A nanobody against the Legionellales UPF0250 protein NCTC12239_01719

We began with a 120-residue nanobody, modelled against a largely helical face of its target, the UPF0250 protein NCTC12239_01719 from Legionellales. Every structure and binding effect here came from computation, not measurement.

The target: MTKKSIIEFPCDFPVKIIGINSDVFLEEIRIIVNQHFPDFNHDNLTHKLSEKSSYLAITVTVCAINQEMLDSFYQDLTKHPDVKMVL

The starting binder: DVQLVESGGGLVQAGGSLRLSCAASGFTFSDFPMYWGRQAPGKGREWVSGILRHGGITAYASSVKGRFTISRDNAKNTLYLQMNNLKPEDTALYYCARSRREGGEFYEYWGQGTQVTVSS

Co-folded model of the target and the binder:
């Protein structure tokens, strides 16, 4: 079943990444963000620990100019072994 | 103790190339993502390039993308930056860095840096 997108580009798109709370997880996500969005303003990144501190929830708001850019970003995020969910 | 020692800087003419090295000790290098930063005279620090702990993804600031290549050799505990087509605006103190979250806080460790001077 093909899902039809109604996202109008360019847009500021919030992406939530939930993953294992390792000492390096946040920095590795920052590197993936910078690969896809080289001029990313790191003030647009926030993070919170889960209640049990087992997971880290990272929110980045990125400026996406088309669906391909967003899809490519999601693919690299989901390939990271510590990532559990990308919303 | 964590030690990061940069080398390979120098004076080079515009259009030239340099290869920087960063020797790491005092920690398990292959467990950490690494990055290069630079600081030009009278300016703040600028992130330049980063690499995942196993080298699968690299990232670059837009000002250097296409000209610089970050790499690492985990067997030698060494981080590299190949800089091609250098411009006068690349003149800066270049340093390698490692970040780690400890006790809910984010810490950076960096070396003393190696000077790169690009003449026109």
């Amino acid at each position: 079943m093909t899902k039809k997108s109604i996202i109008e580009f360019p847009c500021d798109f919030p992406v939530k990444i939930i993953g294992i709370n390792s000492d390096v997880f946040l920095e590795e996500i920052r590197i993936i963000v910078n690969q896809h969005f080289p001029d990313f303003n790191h003030d647009n990144l926030t993070h919170k620990l889960s209640e049990k501190s087992s997971y880290l929830a990272i929110t980045v708001t990125v400026c996406a100019i088309n669906q391909e850019m967003l899809d490519s970003f999601y693919q690299d995020l989901t390939k990271h072994p510590d990532v559990k969910m990308v919303l | 103790d964590v030690q990061l020692v940069e080398s390979g800087g120098g004076l080079v003419q515009a259009g030239g190339s340099l290869r920087l090295s960063c020797a790491a000790s005092g920690f398990t290098f292959s467990d950490f993502p690494m990055y290069w930063g630079r600081q030009a005279p009278g300016k703040g620090r600028e992130w330049v390039s980063g690499i995942l702990r196993h080298g699968g993804i690299t990232a670059y600031a837009s000002s250097v993308k296409g000209r610089f290549t970050i790499s690492r050799d985990n067997a030698k505990n060494t981080l590299y930056l190949q800089m091609n087509n250098l411009k006068p605006e690349d003149t800066a103190l270049y340093y390698c860095a490692r970040s780690r979250r400890e006790g809910g806080e984010f810490y950076e460790y960096w070396g003393q840096g190696t000077q790169v001077t690009v003449s026109s």

Numbering runs sequentially along each chain, with no antibody scheme. The binder's CDR1 lay over target V24, E27 and E28, while CDR2 covered the helical stretch from E28 to Q35 and reached D76 and D82. CDR3 met target N21, D23, L26 and E27, and the framework touched N34 and D39. Each candidate carried one or two binder substitutions on the best design so far, which we will call the template.

1. Our first candidate was I57->L, in CDR2, where the isoleucine rested against target I32, Q35 and D76. This variant was predicted to be a weaker binder than the template and was set aside. The leucine could not be placed reliably. Since the two side chains are alike in size and hydrophobicity, the patch probably preferred the shape of isoleucine, which branches closer to the backbone.

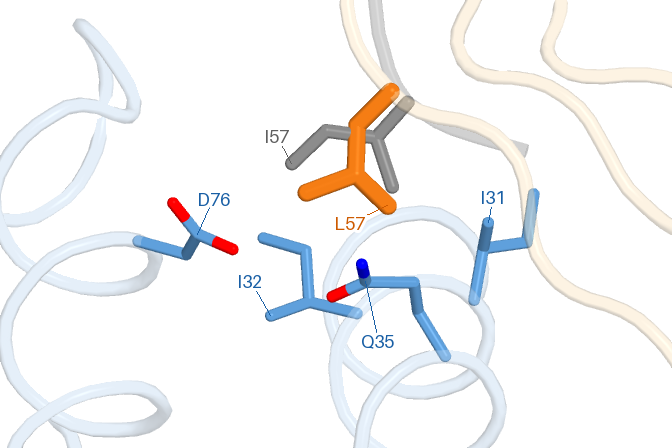
I57->L beside target I31, I32, Q35 and D76, with the old side chain in gray, the new one in orange and target residues in blue. The close-ups each come from a single predicted structure, whose polar contacts are dashed; the text goes by what most predictions agree on, which may be fewer bonds.

2. Next came L52->T, at a CDR2 leucine that lay against target E28 and I31. Under this substitution, the modelled interaction was disfavoured, and the template stood. No dependable pose emerged, but threonine is shorter and more polar, and it may have covered target I31 less well.

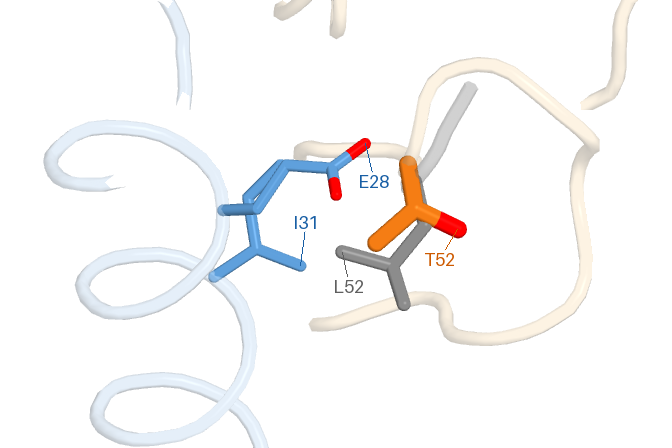
L52->T with target E28 and I31.

3. E102->Y replaced a CDR3 glutamate that had no lasting contact with the target. The predicted affinity exceeded that of the template, so this candidate took its place. The tyrosine only grazed target D23, which hardly explained the gain. Removing a negative charge near that aspartate may have mattered more than adding the ring.

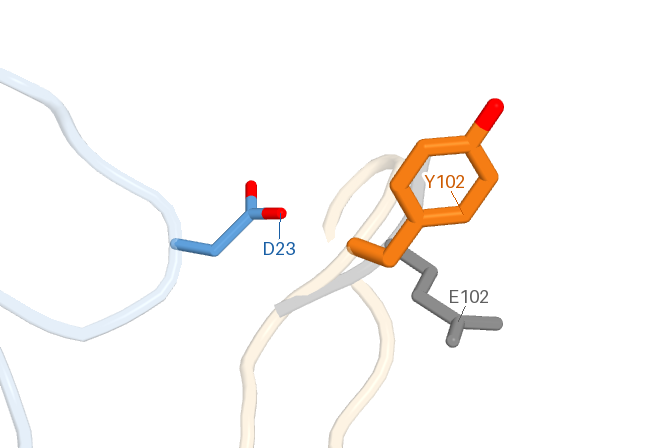
E102->Y with target D23.

4. With Y102 carried forward, L52->Y put an aromatic ring where the leucine met target E28 and I31. This variant was computed to be a far weaker binder, and it was dropped. Its position on the target was uncertain. Taken with the threonine result, it suggested a space suited to a medium-sized hydrophobic side chain, with little room for a ring.

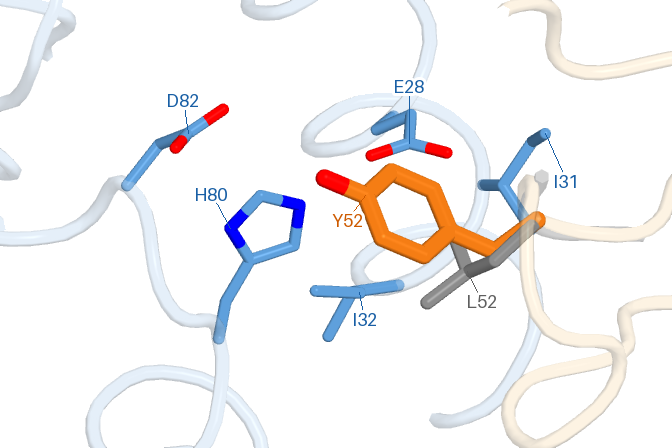
L52->Y laid onto the template's pose, with target E28, I31, I32, H80 and D82.

5. I57->R returned to the isoleucine that sat on target I32, Q35 and D76. Interaction was predicted to be strongly disfavoured, so the isoleucine stayed. You might have imagined a salt bridge to target D76, but there was no trustworthy pose to support one. A long, charged side chain probably fitted poorly over the hydrophobic target I32.

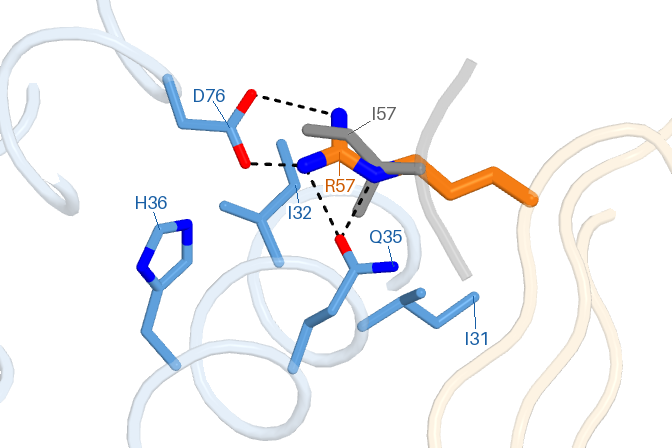
I57->R among target I31, I32, Q35, H36 and D76.

6. In CDR1, Y35->R replaced a tyrosine that just brushed target E27. The computed affinity roughly equalled that of the template, which was retained. The arginine packed against E27 and formed a salt bridge with it, and binder P33 gained a contact with target I31. The cost of taking charged groups out of water may have cancelled the benefit of these contacts.

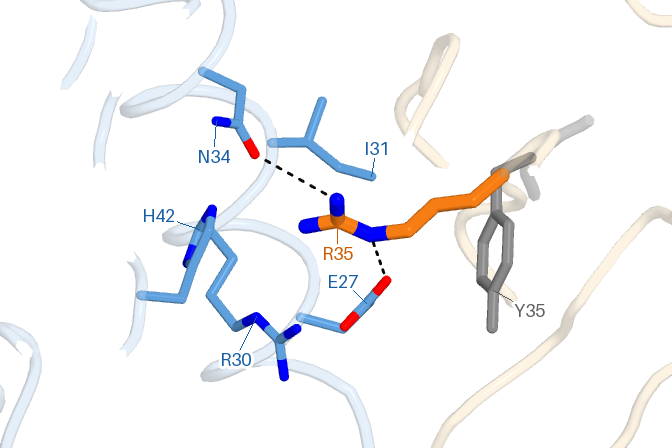
Y35->R with target E27, R30, I31, N34 and H42.

7. Y35->W exchanged that same tyrosine, at the fringe of target E27, for a larger aromatic. This variant was predicted to be a stronger binder and became the template. The tryptophan also made only glancing contact with E27, so the contacts did not explain the result. It may have changed how the binder's own loops were supported.

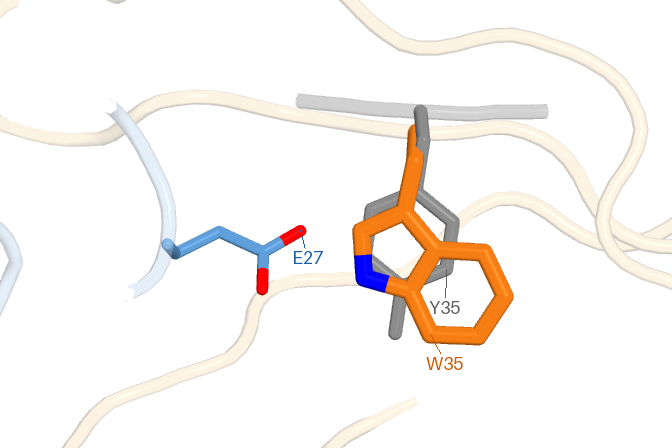
Y35->W with target E27.

8. On the template now holding W35 and Y102 came I51->L + R53->K, both in CDR2. I51 scarcely reached target I31, whereas R53 lay against target E28, hydrogen-bonded to it through the backbone, and formed salt bridges with E28 and D82. The modelled interaction was disfavoured, and neither substitution was kept. L51 remained marginal, while K53 preserved the packing and backbone bond but lost both salt bridges. Arginine's broad charged group probably spanned the two acids better, though the leucine could have shared the blame.

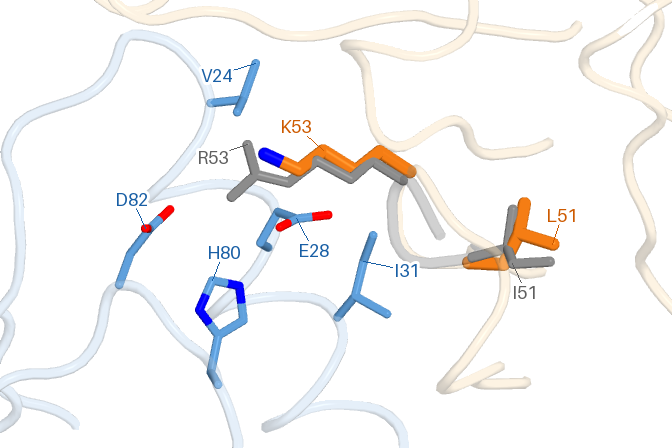
I51->L + R53->K with target V24, E28, I31, H80 and D82.

9. R100->I removed a CDR3 arginine that leaned on target D23 and paired with its charge. The predicted affinity about matched that of the template, so R100 remained. The isoleucine hardly met D23, and the salt bridge was gone. That pairing apparently contributed little, perhaps because water competed for it.

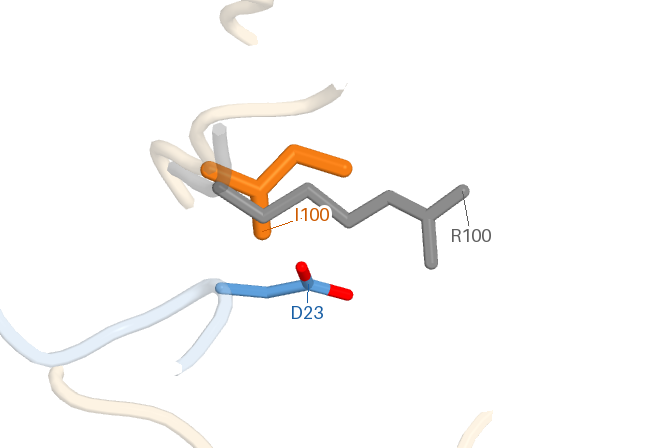
R100->I with target D23.

10. W35->N + F106->Y changed CDR1 and CDR3 together. In the template, the tryptophan skimmed target E27 and the phenylalanine rested on target L26. This variant was computed to be a stronger binder, and both substitutions went forward alongside Y102. N35 and Y106 each formed a hydrogen bond to target E27. An amide and a hydroxyl plausibly suited that carboxylate as neutral donors, but neither substitution was tested alone, so we could not divide the credit.

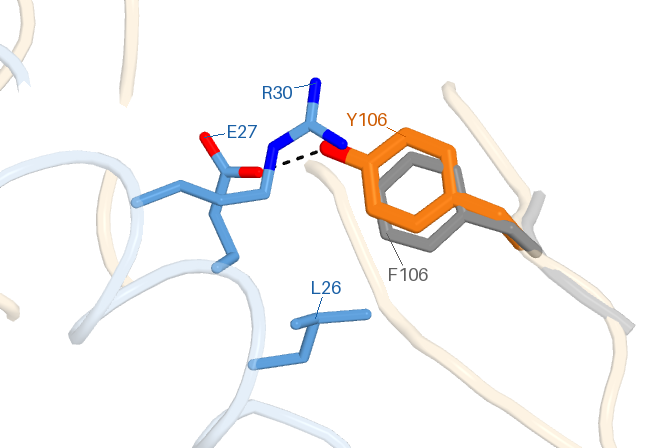
F106->Y, one substitution of the pair, with target L26, E27 and R30.

11. G50->P altered a CDR2 glycine in faint contact with target I31. Under this substitution, the predicted interaction was heavily disfavoured, and the glycine was retained. The binder found no convincing placement. Proline adds bulk and restricts the backbone, and either effect could have distorted the start of CDR2.

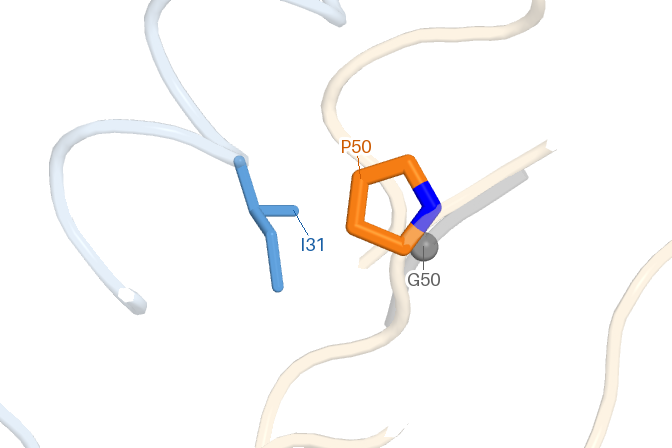
G50->P superimposed on the template's pose, with target I31.

12. Then came P33->I + R53->N. The CDR1 proline nestled against target V24, E27 and E28, and the arginine bridged target E28 and D82. The modelled affinity trailed far behind that of the template, and the pair was discarded. The new contacts could not be read with confidence. Asparagine cannot make salt bridges and isoleucine lacks proline's compact ring, so either or both may have been responsible.

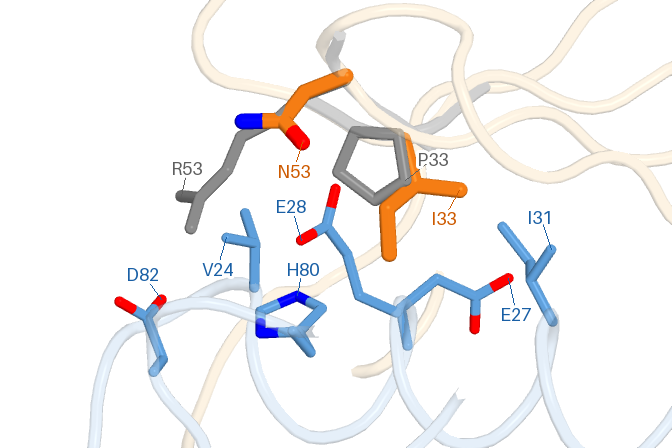
P33->I + R53->N laid onto the template's pose, with target V24, E27, E28, I31, H80 and D82.

13. A59->S + Y106->N replaced a CDR2 alanine lying on target I31, N34 and Q35, along with the tyrosine bonded to target E27. This variant was predicted to be a weaker binder, leaving the template unchanged. S59 kept the packing and added a hydrogen bond to the backbone of target I31, while N106 had no persistent contact. Asparagine was probably too short to reach E27 from there, although the serine's own effect remained unknown.

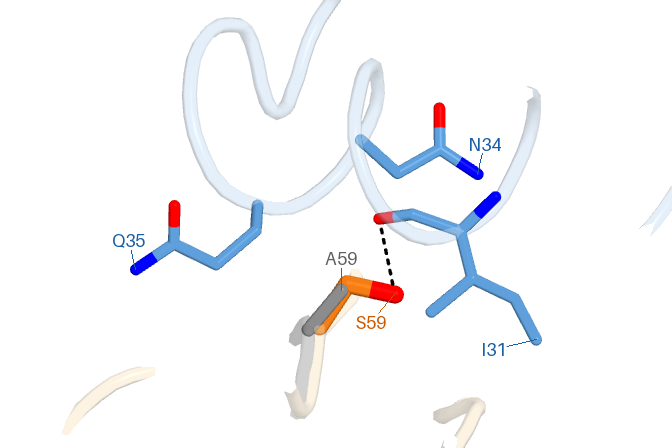
A59->S, one substitution of the pair, with target I31, N34 and Q35.

14. G50->I placed a branched hydrophobic side chain where the glycine just reached target I31. The computed interaction was strongly disfavoured, and the candidate was dropped. As with proline, no reliable pose resulted. The two candidates together suggested that this position had little room for a side chain, or needed glycine's backbone freedom.

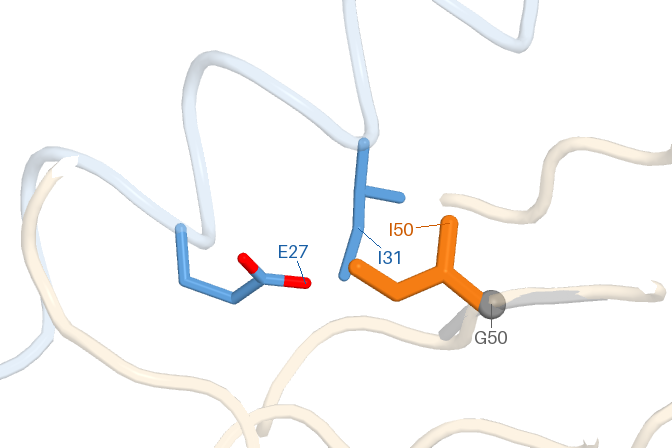
G50->I superimposed on the template's pose, with target I31.

15. D31->W changed a CDR1 aspartate that lightly touched target V24. The predicted affinity trailed that of the template, so the aspartate stayed. The tryptophan had equally little contact with V24, leaving no clear explanation at the interface. Perhaps the large ring sat exposed or unsettled the loop.

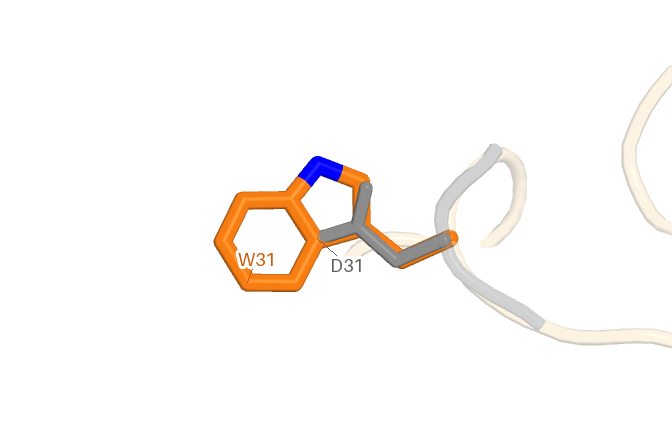
D31->W, with no target residue near enough to be drawn.

16. P33->Y replaced the proline seated on target V24, E27 and E28. This variant was modelled as a far weaker binder and was not kept. It could not be positioned with any certainty. Because this substitution came alone, it pointed to position 33 directly: tyrosine probably crowded the target helix, or the loop missed proline's rigidity.

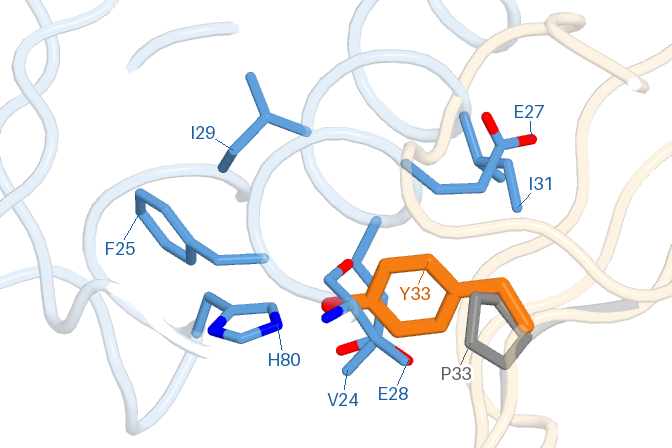
P33->Y laid onto the template's pose, with nearby target residues including V24, E27, E28 and I31.

17. I51->Y enlarged the CDR2 isoleucine that only brushed target I31. Interaction was predicted to be sharply disfavoured, and the template held. The tyrosine itself still made little contact with I31. Elsewhere, binder R53 gained a contact with target V24, but binder I57 lost its packing against target I32, Q35 and D76. The ring likely reshaped CDR2 and pulled I57 off its patch.

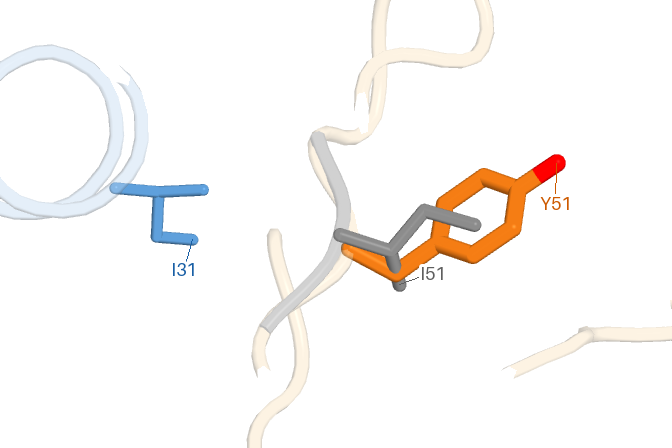
I51->Y with target I31.

The best design overall was therefore candidate 10, which differed from the start by Y35->N + E102->Y + F106->Y. It was predicted to bind far better than the starting design, with moderate confidence in the modelled interface.

Its sequence: DVQLVESGGGLVQAGGSLRLSCAASGFTFSDFPMNWGRQAPGKGREWVSGILRHGGITAYASSVKGRFTISRDNAKNTLYLQMNNLKPEDTALYYCARSRRYGGEYYEYWGQGTQVTVSS

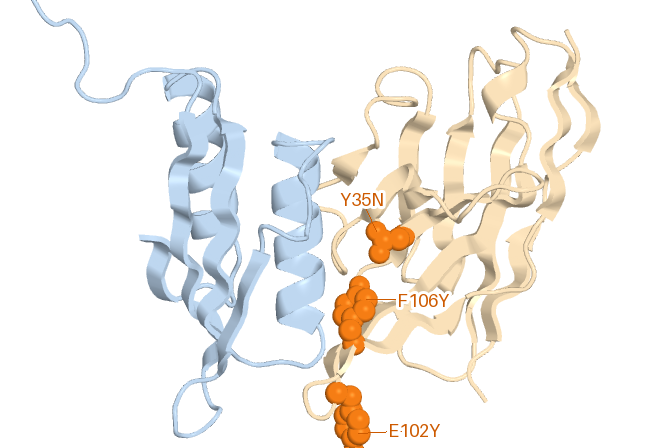
The whole final complex, with the target in pale blue, the binder in pale orange and the side chains that differ from the start as orange spheres.

So what did this target want from a binder? The predictions favoured a close fit along its helical face: compact P33 on target V24, E27 and E28, aliphatic L52 on target E28 and I31, and branched I57 on target I32, Q35 and D76, with small A59 alongside. Binder G50 and I51 hardly touched the target, yet appeared to hold CDR2 in shape.

Around that core, the predictions favoured an arginine at binder position 53 between target E28 and D82, and the neutral donors N35 and Y106 facing target E27, although these readings came from paired substitutions. At position 102, near target D23, they preferred tyrosine to glutamate. Salt bridges from positions 35 and 100 made little computed difference. The things to avoid, on these predictions, were large aromatics at binder positions 31, 33, 51 and 52, proline or isoleucine at 50, threonine at 52, and arginine or even leucine at 57.